The starting design was an antibody Fv modelled against a largely helical face of the CRISPR system Cms protein Csm2 from Pseudomonadota. All structures and binding effects described here were computed, not measured.

Target sequence: MDLSKIKFPAEAGSGIFDSVAENAAKEIRDSKVNKKTQIRKFYDELIMWNERVQHSKISKEEKYIELEPFIKMLKAKVTYAKGRGHIDEKFQSIFNHCIDQIKDAKTLQHAKLFMEAVTGYSRELEK

Starting design: VH: QVQLVQSGAEVKKPGASVKVSCKAFGYTFEDYSIHWVRQAPGQGLEWVGWIFTFFGFTNYAQKFQGRVTMTRDTSISTAYMELSRLRSDDTAVYYCARSEDPTFTMDIWGQGTMVTVSS VL: DIQMTQSPSSVSASVGDRVTIACRASESVTKFLNWYQQRPGKAPQLLIYAASDLQSGVPSRFSGSGSGTDFTLTINSLQPEDFATYYCQQTFSFPLTFGGGTKLEIK

Backbone model:
């Protein structure tokens, strides 16, 4: 798929949480390599970092700055999982592109919402 | 069987350093983080810090910043904690524990290493 | 730093009793809250993670509840092996912090 359609912060009418997320889910689901448990693990980890940022009593931006290394480290973990044959290059490219666009609490929330929509369109990945 | 085995007890003088080892068995070392937690005699648990074993990335509690160094050698599945400029109030049992990110849930603990600092 | 306060600091109880231990965070930790058991002379052992999820191999008489700032560990039908010290721990924010502990003693 065209990764340039995955853009944070999301713009009105972009289709990022519907048609773009559906196309991403199809590419990830059609793989013979991608293990469902590995895909779910990366989604769940992103969710848990986002929960810490969005529910922080200090400013969300201060909390984002504190947690940014762990969020960006997800790219390295995905790269390792790809090297072990647990996920394919398409998942790595989509996920790492999402992580690359995270720069603050708002874009972190948008990345989480995008991956949530991707998992919603791919019921196979959720099982 | 999954376990963490720590190096033996140490007796040190104030101002010295101690390096405690923690060797992992029965699981893929790089898939989990290692925490270090200490317990002074008769006291509660105190988090010292954390290392991500795959890349060696660390986070230390503020009171130990500048005195603690956490490292690992993935080729022998071993984590290390070195504490420098020891004081008598560093006397404690030092535990290593593994965890999964992002919950930081410490499901397997080492047996502990007693470090005694006395003049 | 997030302060974790446990109460009571100690409790005496009999085998078969129901015991409740409280843990309060100085700010919300959502459900990032763990419980550990430590028997004398032993390393801590995980009982509960994510506030209410029972670790594999832990007896069902242990349960956890709560979210945000107020959490409870409950031991139903206390057994002789349950006499230990119990610690809560938040994993929401660095530094990770433990409660002061609750010592459970046999009456």
């Amino acid at each position: 798929m065209d990764l340039s359609k995955i853009k944070f912060p999301a713009e009105a009418g972009s289709g990022i949480f519907d048609s773009v997320a559906e196309n991403a889910a199809k590419e990830i689901r059609d793989s013979k390599v991608n293990k469902k448990t590995q895909i779910r693990k990366f989604y769940d980890e992103l969710i848990m970092w986002n929960e810490r940022v969005q529910h922080s009593k200090i400013s969300k931006e201060e909390k984002y700055i504190e947690l940014e290394p762990f969020i960006k480290m997800l790219k390295a973990k995905v790269t390792y999982a790809k090297g072990r044959g647990h996920i394919d290059e398409k998942f790595q490219s989509i996920f790492n592109h999402c992580i690359d666009q995270i720069k603050d609490a708002k874009t972190l929330q948008h990345a989480k919402l995008f991956m949530e929509a991707v998992t919603g369109y791919s019921r196979e990945l959720e099982k | 069987q999954v376990q963490l085995v720590q190096s033996g007890a140490e007796v040190k003088k104030p101002g010295a350093s101690v390096k405690v080892s923690c060797k992992a068995f029965g699981y893929t070392f790089e898939d989990y983080s290692i925490h270090w937690v200490r317990q002074a005699p008769g006291q509660g648990l105190e988090w010292v810090g954390w290392i991500f074993t795959f890349f060696g990335f660390t986070n230390y509690a503020q009171k130990f910043q500048g005195r603690v160094t956490m490292t690992r050698d993935t080729s022998i599945s071993t984590a290390y904690m070195e504490l420098s400029r020891l004081r008598s109030d560093d006397t404690a049992v030092y535990y290593c524990a593994r965890s999964e990110d992002p919950t930081f849930t410490m499901d397997i603990w080492g047996q502990g290493t007693m470090v005694t600092v006395s003049s | 730093d997030i302060q974790m306060t446990q109460s009571p600091s100690s409790v005496s109880a009999s085998v078969g009793d129901r015991v409740t231990i409280a843990c309060r965070a100085s700010e919300s930790v959502t459900k990032f809250l763990n419980w550990y058991q430590q028997r004398p002379g032993k390393a801590p052992q995980l009982l509960i993670y994510a506030a209410s999820d029972l670790q594999s191999g832990v007896p069902s008489r242990f349960s956890g509840s709560g979210s945000g700032t107020d959490f409870t560990l409950t031991i139903n039908s206390l057994q002789p092996e349950d006499f230990a010290t119990y610690y809560c721990q938040q994993t929401f924010s660095f530094p990770l912090t433990f409660g002061g502990g609750t010592k459970l003693e046999i009456k």

Numbering runs sequentially along each chain, and binder residues are marked VH or VL. VH Trp50, Phe52, Phe54, Phe55 and Phe57 lay along the target from Pro69 to Tyr80, while CDR-H3 rested on target Met48 and Trp49. Target Arg52 hydrogen-bonded to the backbones of VH Pro102, VL Thr91 and VL Phe92.

Step 1 combined VH p.Phe57Asn and VH p.Thr103Pro, at positions touching target Pro69 and Met48, respectively. The effect on binding: probable impairment, and a large one. No reliable pose emerged, so contacts could not explain the result. Losing an aromatic ring or constraining CDR-H3 with proline might have contributed. The starting design was kept.

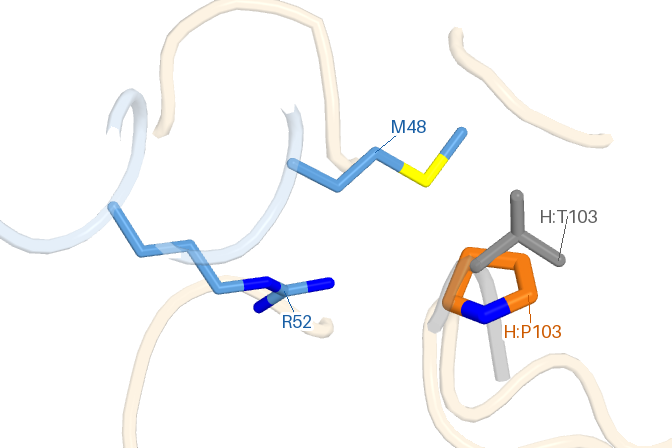
VH p.Thr103Pro, with the old side chain in gray, the new one in orange, and target Met48 and Arg52 in blue. In every panel, a dashed line is a polar contact in that particular model; the text follows the consensus of the predictions, so the two can differ.

Step 2 paired VH p.Asp31Trp with VH p.Phe57Arg. The aspartate had formed a salt bridge with target Arg84, and the phenylalanine had touched Pro69. Compared with the best design so far, this binder showed essentially no change in predicted affinity. The tryptophan lay against target Met73, Ala76 and Tyr80, the arginine still reached Pro69, and VH Phe54 moved from target Tyr80 to Ala76. New packing may have offset the lost salt bridge. Neither replacement was kept.

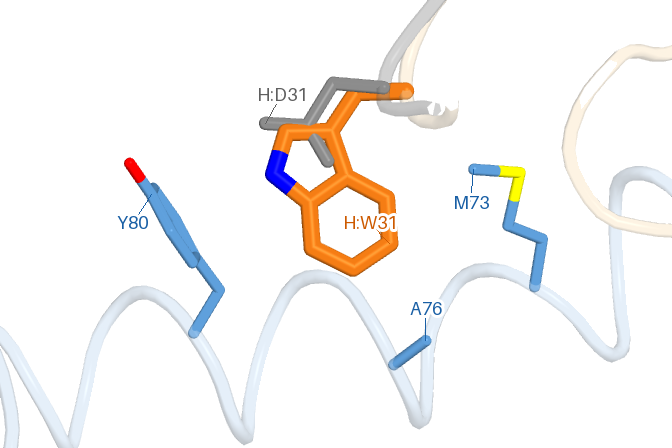
VH p.Asp31Trp beside target Met73, Ala76 and Tyr80, with the old binder laid onto the new pose.

Step 3 made VH p.Thr103Gln alone, where threonine rested on target Met48. With this replacement, predicted binding got better. Glutamine only grazed Met48, but VH Phe57 gained target Met73, and VH Asp101 lost both its salt bridge to target Lys77 and its closeness to Glu45. Relief of repulsion between the two acids, or the added packing, may explain the gain. The replacement was carried forward.

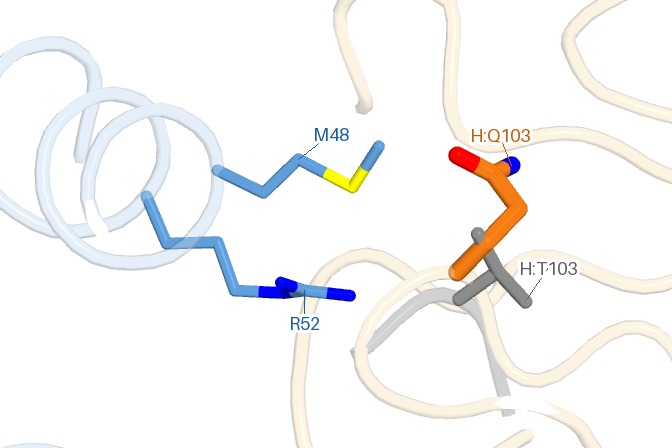
VH p.Thr103Gln beside target Met48 and Arg52.

Step 4 introduced VH p.Phe54Leu and VH p.Pro102Phe. The old phenylalanine had touched target Tyr80, and the proline Glu45, Met48 and Trp49. What the model then showed was tighter binding. Leucine retained target Tyr80, while VH Phe102 met target Glu45, Trp49, Leu74 and Lys77 and preserved the backbone bond to Arg52. The larger ring plausibly filled the space between helices better, though its contribution was not isolated. Both replacements were carried forward.

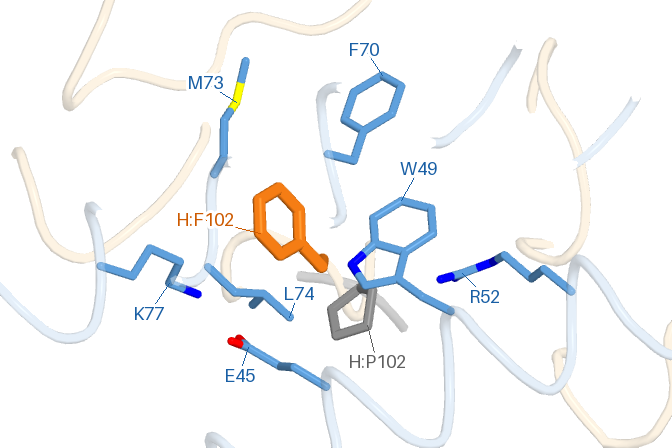
VH p.Pro102Phe among target Glu45, Trp49, Arg52, Leu74 and Lys77.

Step 5 tried VH p.Asp31Phe and VH p.Phe102Gln, changing the partner of target Arg84 and the ring that touched Glu45, Trp49, Leu74 and Lys77. The predicted effect on binding: probable impairment. VH Phe31 merely brushed target Lys41, Lys77 and Tyr80. The glutamine hydrogen-bonded to target Glu45 and touched Met48 and Trp49, but missed Leu74 and Lys77. The new polar bond apparently could not repay the combined loss of ring and salt bridge, and the pair was dropped.

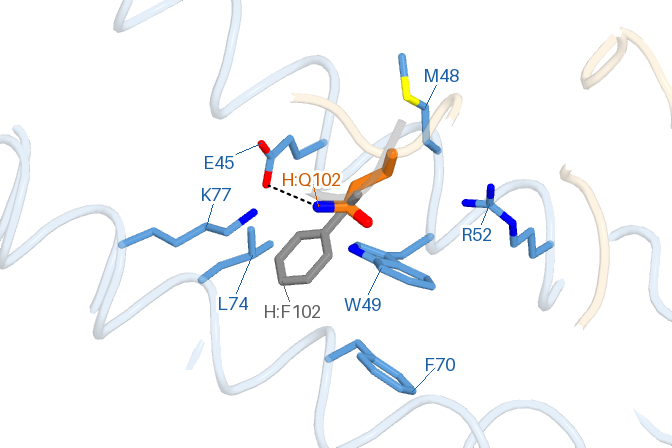
VH p.Phe102Gln among target Glu45, Met48, Trp49, Leu74 and Lys77.

Step 6 combined VH p.Asp31Glu, at the bridge to target Arg84, with VL p.Phe32Lys, whose original ring covered target Met48, Glu51 and Arg52. Against the best design so far, the variant showed a loss of predicted affinity. Glutamate kept the bridge, and lysine formed another with target Glu51 while still touching Met48 and Arg52. An exposed charge pair may have been a poor substitute for a broad aromatic face, although the longer acid could also have cost something. Neither was retained.

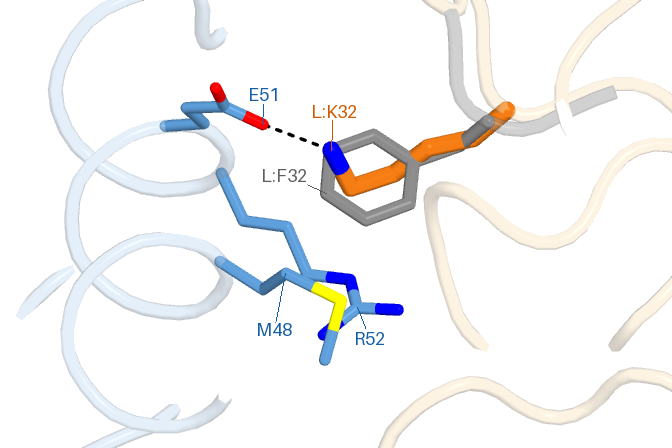
VL p.Phe32Lys beside target Met48, Glu51 and Arg52.

Step 7 again made VH p.Asp31Glu opposite target Arg84, now with VL p.Ser52Arg, at a position without lasting target contact. For this pair, modelled binding stayed about where it was. Glutamate held the bridge and added target Tyr80, and VH Glu100 paired with target Lys41. The arginine found no stable partner. The added contacts seemed to be worth little, and the design was left unchanged.

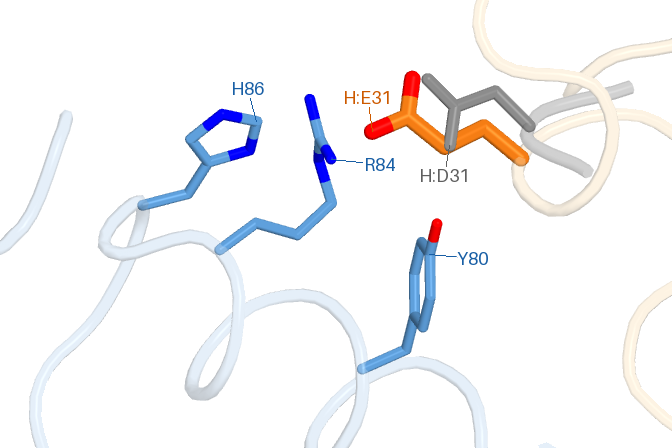
VH p.Asp31Glu beside target Tyr80, Arg84 and His86.

Step 8 introduced VH p.Asn59Met and VL p.Ser93Trp. The asparagine had skimmed target Phe70, and the serine had hydrogen-bonded to Lys63. What the prediction showed was steady binding. Methionine settled against target Phe70, and tryptophan spread over Trp49, Lys63, Glu66, Leu67 and Phe70, with a hydrogen bond to Glu66. However, VH Phe104 lost target Trp49 and VL Phe92 lost target His55, suggesting that the added bulk traded old contacts for new ones. Both were set aside.

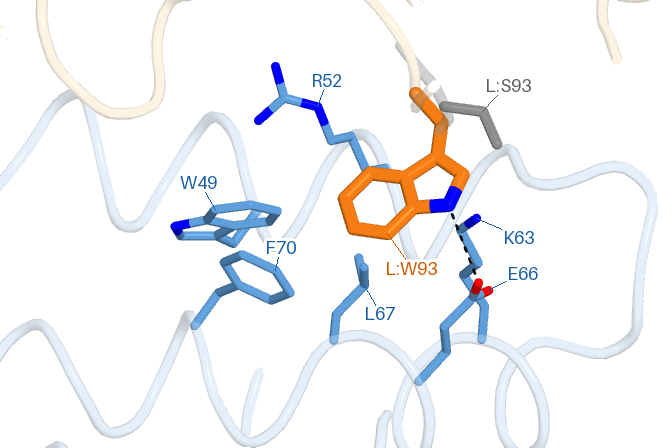
VL p.Ser93Trp among target Trp49, Lys63, Glu66, Leu67 and Phe70.

Step 9 paired VH p.Phe52Ile with VH p.Gln103Thr, which restored the starting threonine. The phenylalanine had touched target Met73 and Lys77, and the glutamine Met48. The computed effect on binding: probable improvement. Isoleucine met target Phe70 and Met73, and threonine stayed on Met48. VH Phe55 picked up target Lys77, VH Glu100 bridged to target Lys41, and VH Phe102 left target Leu74 and Lys77 for Asp44. A compact, branched side chain may have let its neighbours settle differently. Because glutamine had earlier outperformed threonine, isoleucine was the likelier contributor, but it was not tested alone. Both were carried forward.

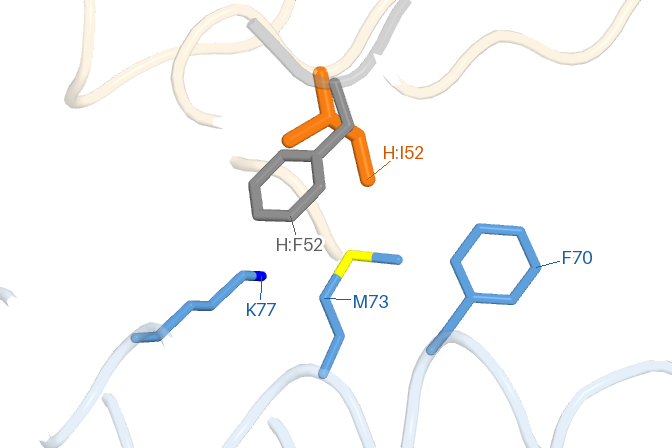
VH p.Phe52Ile beside target Phe70, Met73 and Lys77.

Step 10 combined VH p.Asp31Glu, facing target Arg84, with VL p.Phe92Tyr, where the ring lay on target Arg52, His55 and Ser56. Relative to the best design so far, the binder lost predicted affinity. The Arg84 bridge persisted. Tyrosine hydrogen-bonded to the target backbone at Arg52 and Ser56, but now leaned on Arg52 and Lys63. VH Glu100 lost target Lys41, and VL Glu27 lost target Lys57. Accommodating the hydroxyl may have drawn the ring off His55 and disturbed the fit. The pair was dropped.

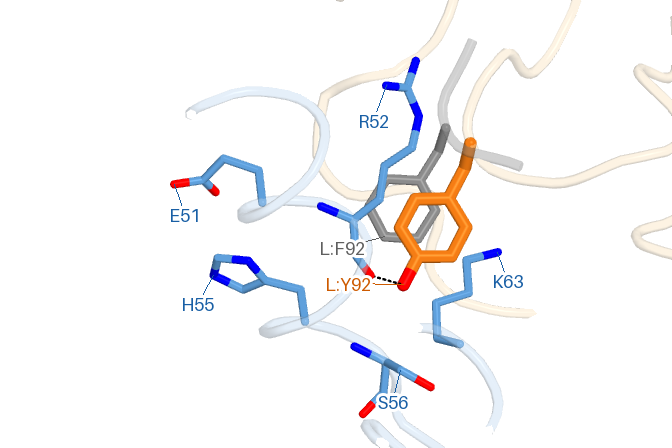
VL p.Phe92Tyr among target Arg52, His55, Ser56 and Lys63.

Step 11 made VH p.Phe57Met, replacing a ring that by then rested on target Phe70 and Met73. Here, expected binding stayed roughly level. Methionine kept those contacts and added Pro69, while target Lys41 exchanged its bridge to VH Glu100 for contact with VH Phe102. A flexible hydrophobic chain apparently served about as well as the ring, which was retained.

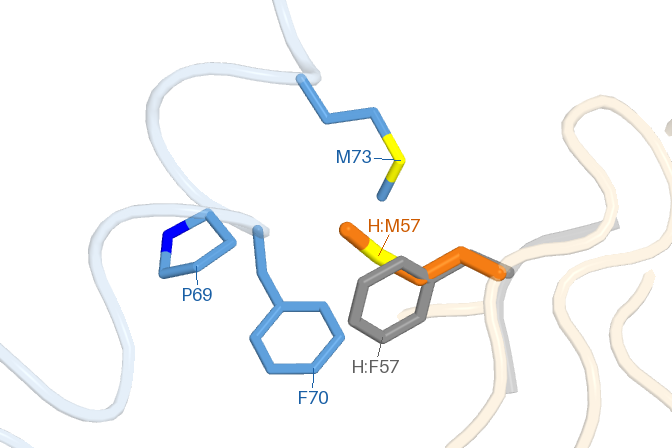
VH p.Phe57Met beside target Pro69, Phe70 and Met73.

Step 12 introduced VL p.Ser93Asp at the hydrogen bond to target Lys63. What followed in the model was steady binding. Aspartate formed a salt bridge with that lysine but also sat near target Glu66, so attraction and repulsion may have cancelled. Serine stayed in place.

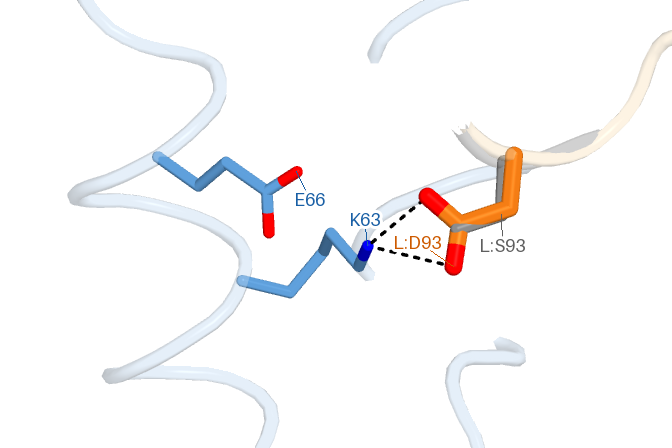
VL p.Ser93Asp beside target Lys63 and Glu66.

Step 13 tried VH p.Glu100Ser and VL p.Ser93Thr, changing the partners of target Lys41 and Lys63, respectively. The predicted effect on binding: probably a wash. Threonine preserved the hydrogen bond, whereas VH Ser100 had no persistent contact. The Lys41 bridge therefore seemed dispensable, as solvent-exposed charge pairs often are. Neither replacement was adopted.

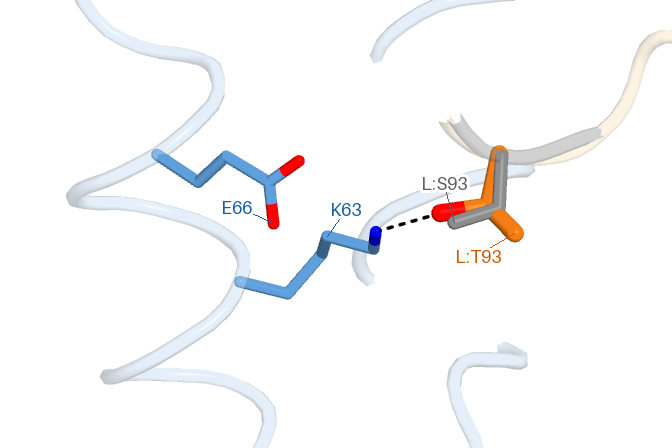
VL p.Ser93Thr beside target Lys63 and Glu66.

Step 14 paired VH p.Phe57Arg with VL p.Phe94Tyr. Both old rings had touched target Phe70, and the VH ring also Met73. Compared with the best design so far, the variant showed a loss of computed affinity. Arginine kept only Met73, while tyrosine remained on Phe70. Added polarity around this hydrophobic patch was a plausible cause. Arginine had been tolerated in step 2, however, so the hydroxyl or the changed surroundings may have mattered. Both were discarded.

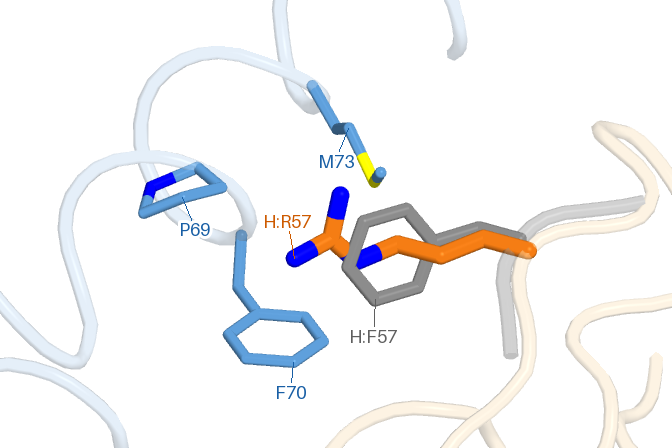
VH p.Phe57Arg beside target Pro69, Phe70 and Met73.

Step 15 combined VH p.Asp31Trp and VL p.Phe92Thr. The aspartate had bridged to target Arg84, and the phenylalanine had covered Arg52, His55 and Ser56, with a backbone bond to Arg52. With these replacements, predicted binding got far worse. Tryptophan lay on target Tyr80 and Ala81, and threonine made only a backbone bond to Lys63. CDR-H3 contacts with target Lys41, Met48 and Lys77 were lost, and VH Asp101 again approached target Glu45. Since the tryptophan had been tolerated in step 2, removal of the VL ring was the likelier cause, though not isolated. Neither was kept.

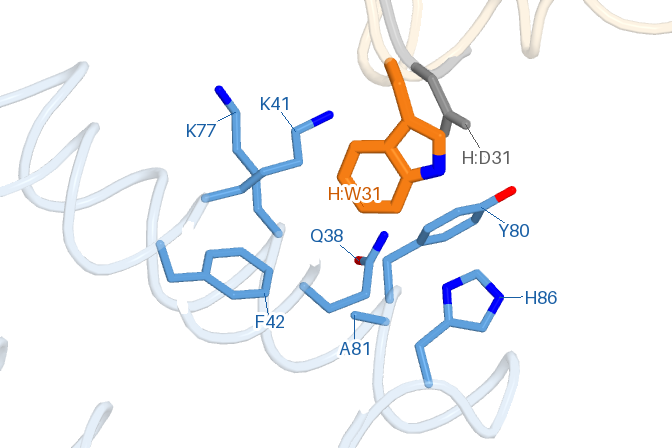
VH p.Asp31Trp among target Lys41, Lys77, Tyr80 and Ala81.

The best design overall came from step 9 and was predicted to bind far better than the start. It carried VH p.Phe52Ile, p.Phe54Leu and p.Pro102Phe, with VL unchanged.

Final design: VH: QVQLVQSGAEVKKPGASVKVSCKAFGYTFEDYSIHWVRQAPGQGLEWVGWIITLFGFTNYAQKFQGRVTMTRDTSISTAYMELSRLRSDDTAVYYCARSEDFTFTMDIWGQGTMVTVSS VL: DIQMTQSPSSVSASVGDRVTIACRASESVTKFLNWYQQRPGKAPQLLIYAASDLQSGVPSRFSGSGSGTDFTLTINSLQPEDFATYYCQQTFSFPLTFGGGTKLEIK

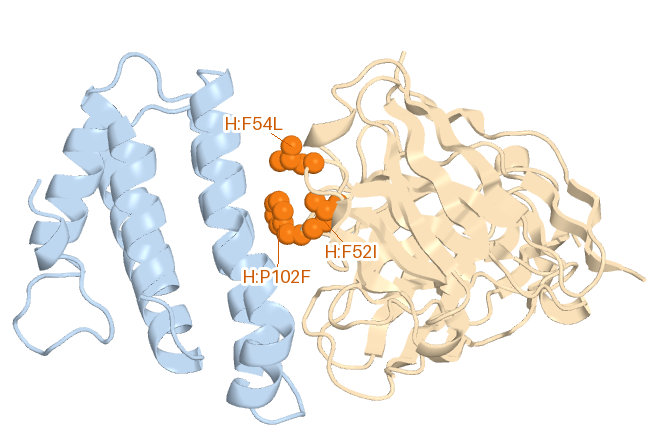
The whole final complex, with the target in pale blue, the binder in pale orange and side chains that differ from the start as orange spheres.

The predictions favored hydrophobic coverage of this target's helices. That meant an aromatic ring at VH 102 against target Asp44, Glu45, Met48 and Trp49, and aliphatic residues at VH 52, over target Phe70 and Met73, and VH 54, over target Tyr80, although these preferences came from paired replacements. VH Trp50, VH Phe55 and VL Phe94 completed the nonpolar surface, with phenylalanine or methionine at VH 57. Around target Arg52, the favored arrangement kept phenylalanines at VL 32 and 92 and backbone hydrogen bonds from VH 102, VL 91 and VL 92. Aspartate at VH 31 and a small polar residue at VL 93 sufficed, and glutamine or threonine could serve at VH 103.

The predictions disfavored designs with more polar replacements for the rings at VH 102 and VL 32, 92 and 94, and the combination of VH Asn57 with VH Pro103. They also suggested keeping VH Asp101 away from target Glu45. Extra salt bridges or bulk at the edges brought no clear predicted gain.